The target is CutA, a divalent-cation tolerance protein from Thermodesulfobacteriota. Its binding site spans helices, strands and the loops beside them.

Target sequence: MCGGVIMNKYIQVVTTFEKYEEAKKVAEQLVAARLTACVQIVPNCHSVYRWQGKVESAHEIVCTMKSRLDLFPRLCEAITSMHSYEVPEIVATEIIDASPEYLNWLDRELLPQQDD

The starting design, a 67-residue minibinder: QQEEEEEELEAILFEIFLEIVRALKKRLGGGEDRRASRKAREEFHQAFDEARDAFREAREELREALQ

Predicted complex (target, then binder):
Amino acid sequence: MCGGVIMNKYIQVVTTFEKYEEAKKVAEQLVAARLTACVQIVPNCHSVYRWQGKVESAHEIVCTMKSRLDLFPRLCEAITSMHSYEVPEIVATEIIDASPEYLNWLDRELLPQQDD
Amino acid sequence: QQEEEEEELEAILFEIFLEIVRALKKRLGGGEDRRASRKAREEFHQAFDEARDAFREAREELREALQ
């Protein structure tokens, strides 16, 4: 019975790092803590953004990860704490659907939902 | 039941690790100015590595104690 509309909401979260080794270390900690099931690290991103009234550019490392919406506050806090930037980019988008076996794997690897 | 207790204790330990990392970042002055603080960010990365290694060892000792 696929199509359970709001049982679990899965999310993809994006953040960026200045250095690959920082991205790798943070990703490993997040996976070990089961706040995300997997992190994809993409090393060659050219970012253009506004900062303190100016347009700036940087080469950055992009991390995309899969998690669950109820975990986002903890995931966001962990990334912010471990990130060398004071205000890192951390953005979640909803995963509308995914293959059932993939979702089962996500559920097994993520921290369990709290019972009520 | 024992598995649930282990997971709760590991979650607490990770939160302690994050508090230590936040304190290290604040003490080293990292992250206040992205460009002007590059040396501070490098020092933070080194301190982070040391804290992470200590945390990994503490987790292993906790798991052994719970066996």

On the target, the site includes helical residues such as E22, K25, E77 and M82, strand residues such as Y49, W51 and E60, and loops at E18–K19 and H83–E89. All structures and binding effects described here are computed, and none is measured. The starting design cannot be placed reliably on CutA. Each mutant is made from and compared with the baseline, the best design so far, and swaps always refer to the binder.

What does H45->R do in the binder's second helix? It is predicted to improve binding and becomes the baseline. The binder now has a defined position, with R45 forming salt bridges to target E18 and E22, resting against K19 and hydrogen-bonding to S84. A long, positive side chain probably serves this acidic pair better than short, mostly neutral histidine.

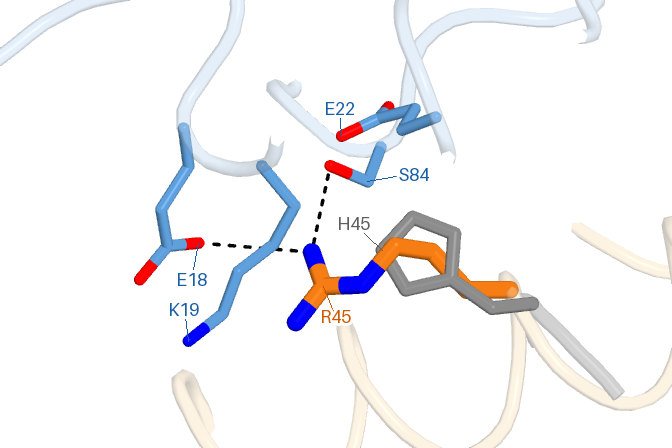
H45->R beside target E18, K19, E22 and S84, with the old side chain gray, the new one orange and target residues blue. The close-ups each come from a single predicted structure, whose polar contacts are dashed; the text follows the consensus of the predictions, so the two can differ.

How does R52->L, farther along that helix, fare? It ranks far higher and is kept. Leucine lies against target K25 and Q29 as arginine did, while the salt bridge to target E28 passes to binder R56. Binder F17 also gains contact with target M82, though binder D49 leaves target K25. Removing a positive charge beside that lysine may explain the gain.

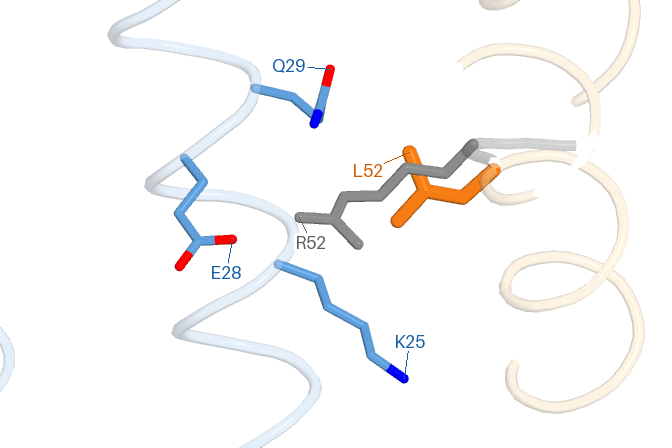
R52->L with target K25, E28 and Q29.

What follows from F48->L in the second helix? Predicted affinity is lower, so F48 stays. Both side chains touch target M82, and the mutant even adds contacts from binder F14 to target A78 and binder D49 to target K25. The contacts do not explain the loss, although a broad aromatic ring may cover methionine better.

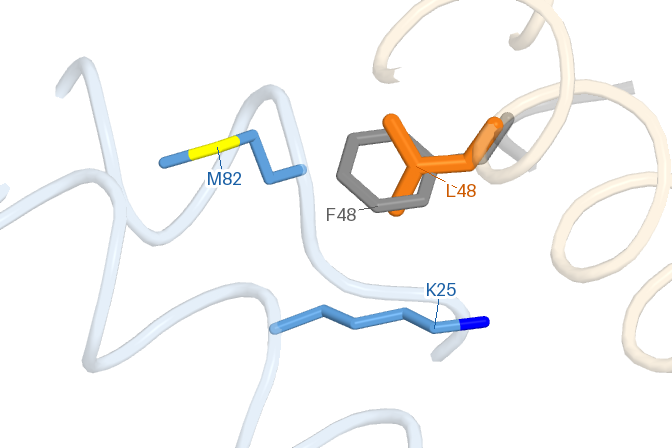
F48->L with target K25 and M82.

What happens with G29->A/G30->D/A36->G in the loop between the binder's helices? The mutant scores above the baseline, and all three swaps carry forward. Positions 29 and 30 previously grazed target E86. Now A29 rests on it and the D30 backbone hydrogen-bonds to it, despite their like charges. Binder G31 and R35 add backbone bonds to E86, while position 36 loses a faint contact with target S84. The loop seems to fit better, but no single swap can be credited.

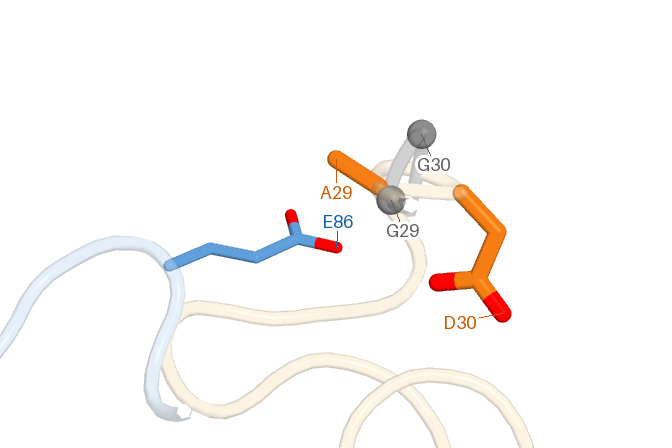
G29->A and G30->D with target E86.

How does K25->N in the binder's first helix compare? It is expected to reduce affinity sharply and is dropped. The lysine hydrogen-bonds to the backbone of target T80, H83 and Y85 and leans on E86, whereas the mutant has no reliable placement. Asparagine is probably too short to reach those backbone oxygens, and it lacks the charge that attracts them.

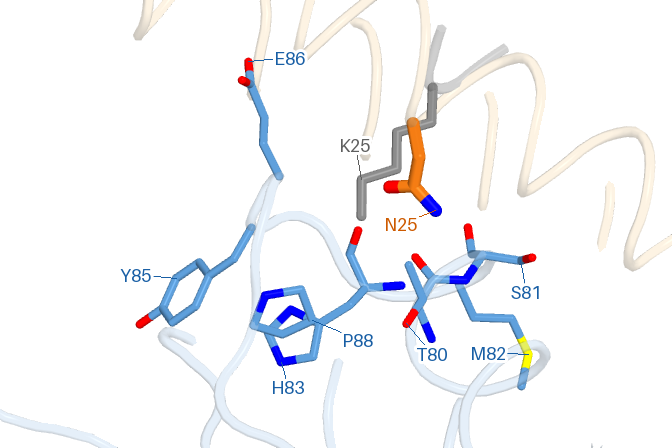
K25->N laid onto the baseline pose, with target T80, H83, Y85, E86 and their neighbours.

What is the effect of R22->I, one turn away? It ranks lower, and R22 remains. Arginine makes a salt bridge with target E77 and a hydrogen bond to S81, while isoleucine merely sits against S81. A nonpolar contact appears to be a poor substitute at this polar spot.

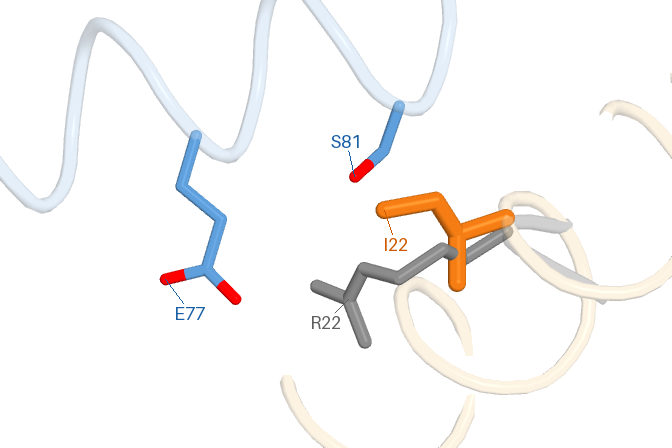
R22->I with target E77 and S81.

Where does F14->M/R35->K/R41->Y land? It scores far below the baseline and is set aside. In the baseline, binder F14 in the first helix touches target A33, while R35 in the loop and R41 in the second helix both pair with target E18 and contact Y85. The mutant cannot be positioned with confidence. Weaker charge pairing at E18 is plausible, but the three effects cannot be separated.

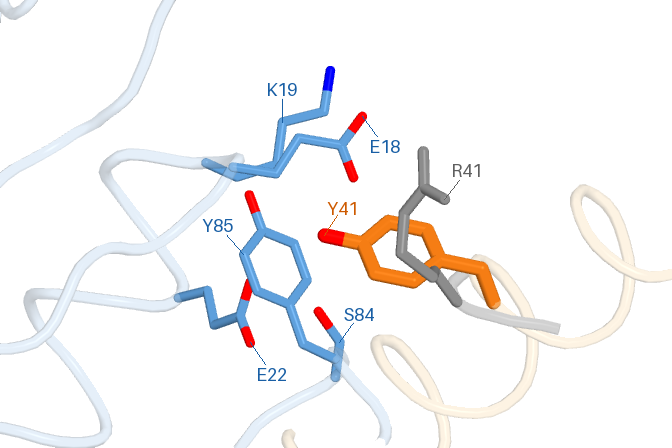
R41->Y laid onto the baseline pose, with target E18, K19, E22, S84 and Y85.

What about R34->W/F48->Y, in the loop and second helix? The pair is predicted to impair binding and is not kept. W34 retains the backbone bonds to target E86 and V87 and adds contacts with Y49, W51 and Y85, but loses arginine's additional hydrogen bond to the V87 backbone. Binder Y48 still meets target M82. Either the lost bond or the added hydroxyl could outweigh the broader contact.

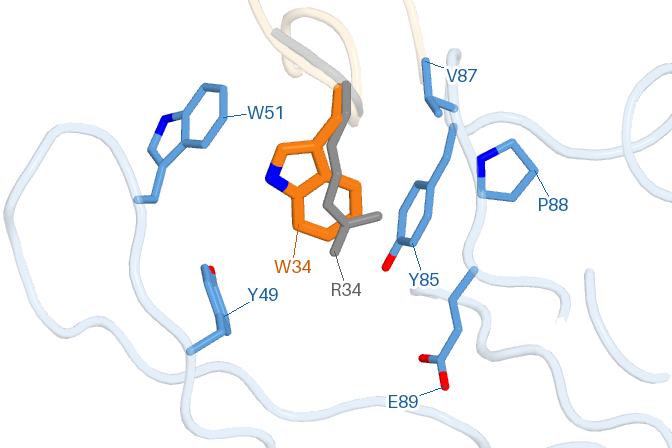
R34->W with target Y49, W51, Y85, V87, P88 and E89.

How does the first helix respond to E7->A/R22->E/K25->L? Predicted affinity is much lower, so the baseline stands. No dependable binding arrangement emerges. The swaps remove binder E7's salt bridge with target R34, put an acid where binder R22 paired with target E77, and take away the amine that bonded to the target backbone. The latter two echo earlier single swaps, though their shares here are unknown.

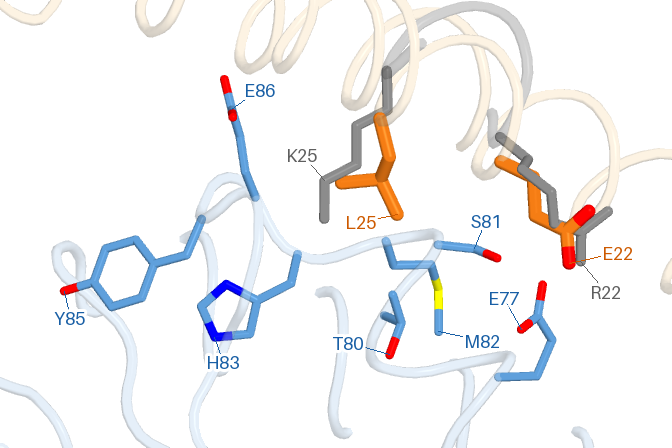
R22->E and K25->L laid onto the baseline pose, with target residues including E77, T80, H83 and Y85.

What does R41->F do alone in the second helix? It ranks far lower and is discarded. Phenylalanine preserves the contacts with target S84 and Y85 but cannot form the salt bridge to E18. Binder A29 and D30 also lose their hold on target E86. This suggests that bulk alone is insufficient at position 41, and that arginine may help seat the nearby loop.

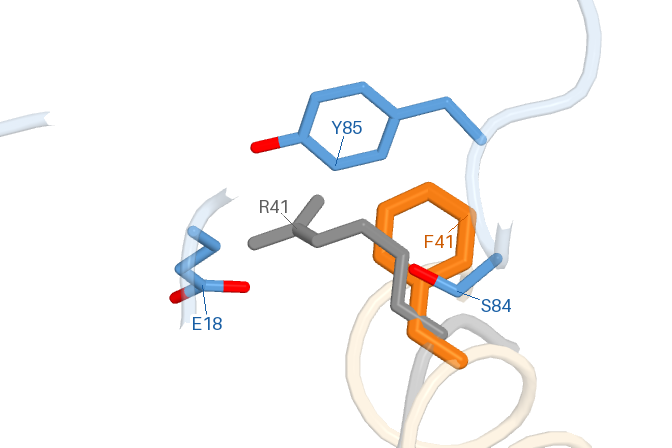
R41->F with target E18, S84 and Y85.

How does L18->F in the first helix turn out? It is expected to reduce affinity, so leucine stays. The ring keeps leucine's contacts with target A78 and M82 and also reaches A33 and L35. Binder F14 and V21 gain contacts too, but binder R22 loses its hydrogen bond to target S81 and its close fit against E77. The larger side chain may disturb those neighbouring interactions.

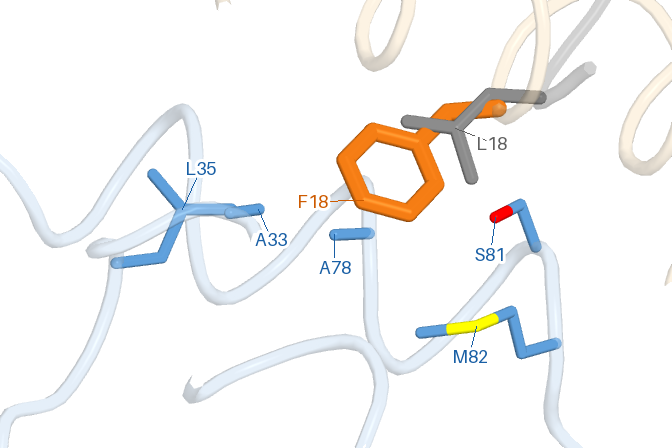
L18->F with target A33, L35, A78, S81 and M82.

What comes of G36->I in the loop? The mutant scores below the baseline and is dropped. Glycine only brushes target E86, and isoleucine finds no lasting partner. Although binder R34 gains a salt bridge to target E86, binder A29 loses its contact with that residue and D30 its backbone bond. Binder K25 also loses its bond to target Y85. Glycine probably permits a loop shape that a branched side chain resists.

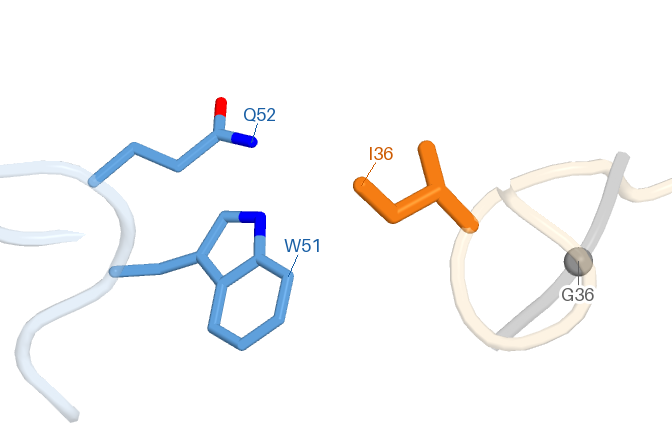
G36->I with target W51 and Q52, the baseline binder laid onto the mutant's pose.

How does F14->Y/K25->Y/R45->H, spanning both helices, perform? It is predicted to impair binding severely and is not adopted. Its position on CutA is uncertain. The swaps alter the ring touching target A33, remove the lysine bonded to the target backbone, and withdraw the arginine from target E18 and E22. Earlier single swaps make binder positions 25 and 45 the likely causes, while Y14's effect is unresolved.

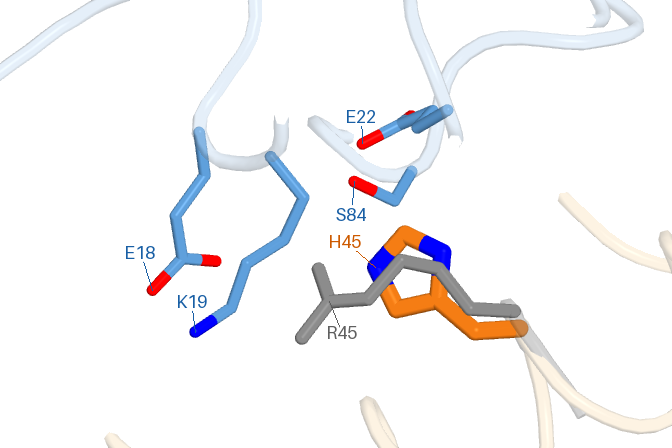
R45->H laid onto the baseline pose, with target E18, K19, E22 and S84.

What results from D33->N/R41->M/R45->K? Predicted affinity is lower, leaving the baseline unchanged. In the loop, N33 touches target W51 as aspartate did. Binder M41 keeps target Y85 but loses E18 and S84. Binder K45 still pairs with target E18, but loses the E22 salt bridge and the S84 hydrogen bond, and binder E42 now sits near the like-charged E18. Poorer charge matching probably contributes, though no swap is isolated.

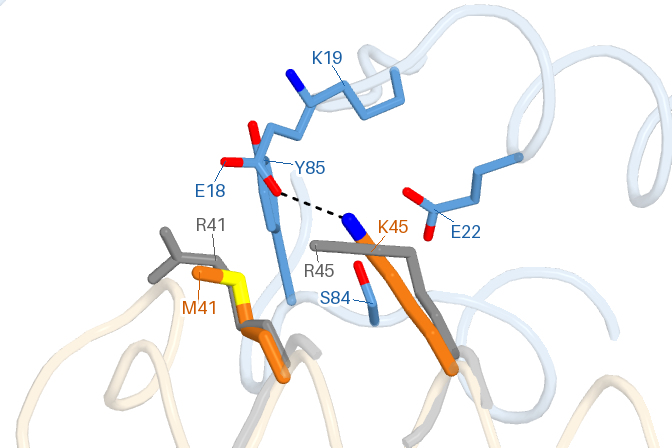
R41->M and R45->K with target E18, K19, E22, S84 and Y85.

Where does the loop mutant D33->G/R35->K stand? It ranks higher, and both swaps enter the baseline. K35 gives up arginine's salt bridge to target E18 and hydrogen bonds to Y85 and E86. It instead pairs with target E60 and hydrogen-bonds to Y49, still lying against Y85. Binder G33 only skims target W51, where aspartate made fuller contact. The new strand partners, a more flexible loop, or both may be responsible.

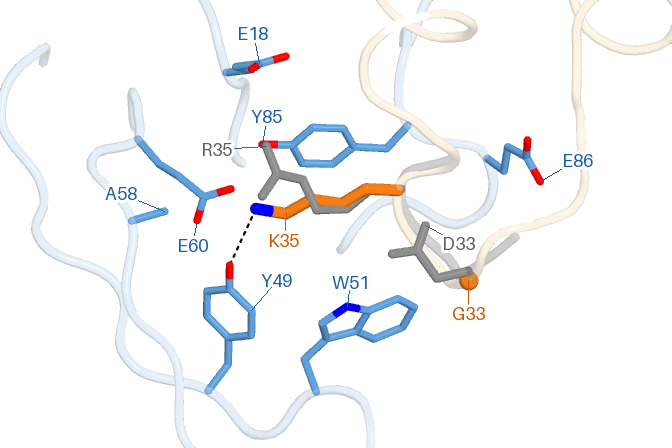
D33->G and R35->K with target E18, Y49, W51, A58, E60, Y85 and E86.

What does V21->T change in the first helix? Predicted affinity is about the same, and the baseline keeps valine. V21 lightly touches target S81 and M82, whereas threonine hydrogen-bonds to the S81 backbone. Meanwhile, binder K25 loses contact with target E86, so gain and loss may cancel.

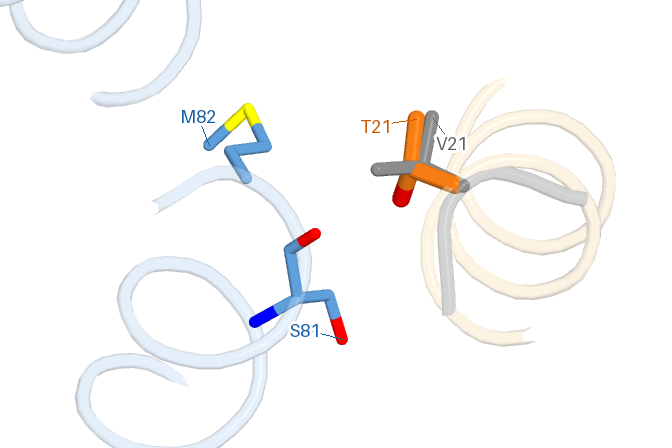
V21->T with target S81 and M82.

The best design overall carries G29->A/G30->D/D33->G/R35->K/A36->G/H45->R/R52->L. It ranks far higher than the starting design, and its interface is predicted with confidence.

Final sequence: QQEEEEEELEAILFEIFLEIVRALKKRLADGEGRKGSRKAREEFRQAFDEALDAFREAREELREALQ

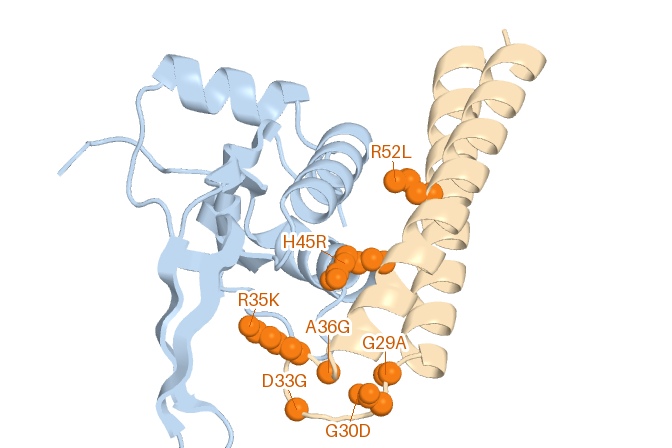
The whole final complex, with the target pale blue, the binder pale orange and side chains that differ from the start as orange spheres.

Against CutA, the predictions favor long, positive side chains facing the target's acids: binder R41 at E18, R45 at E18 and E22, R22 at E77 and R56 at E28, with K35 reaching E60. They also favor lysine at binder position 25, where it bonds to the backbone of target T80, H83 and Y85. The hydrophobic centre is target M82, covered by binder L18, F44 and F48. Target K25 is met by nonpolar L52 and acidic D49. In the binder's loop, the preferred design has glycines at 33 and 36 and backbone hydrogen bonds to target E86 and V87.

The predictions argue against shortening or neutralizing binder R22, K25, R41 and R45, placing arginine at 52, enlarging L18, shrinking F48 or putting a bulky residue at 36. Extra nonpolar contact is not favored here when it comes at the cost of existing hydrogen bonds.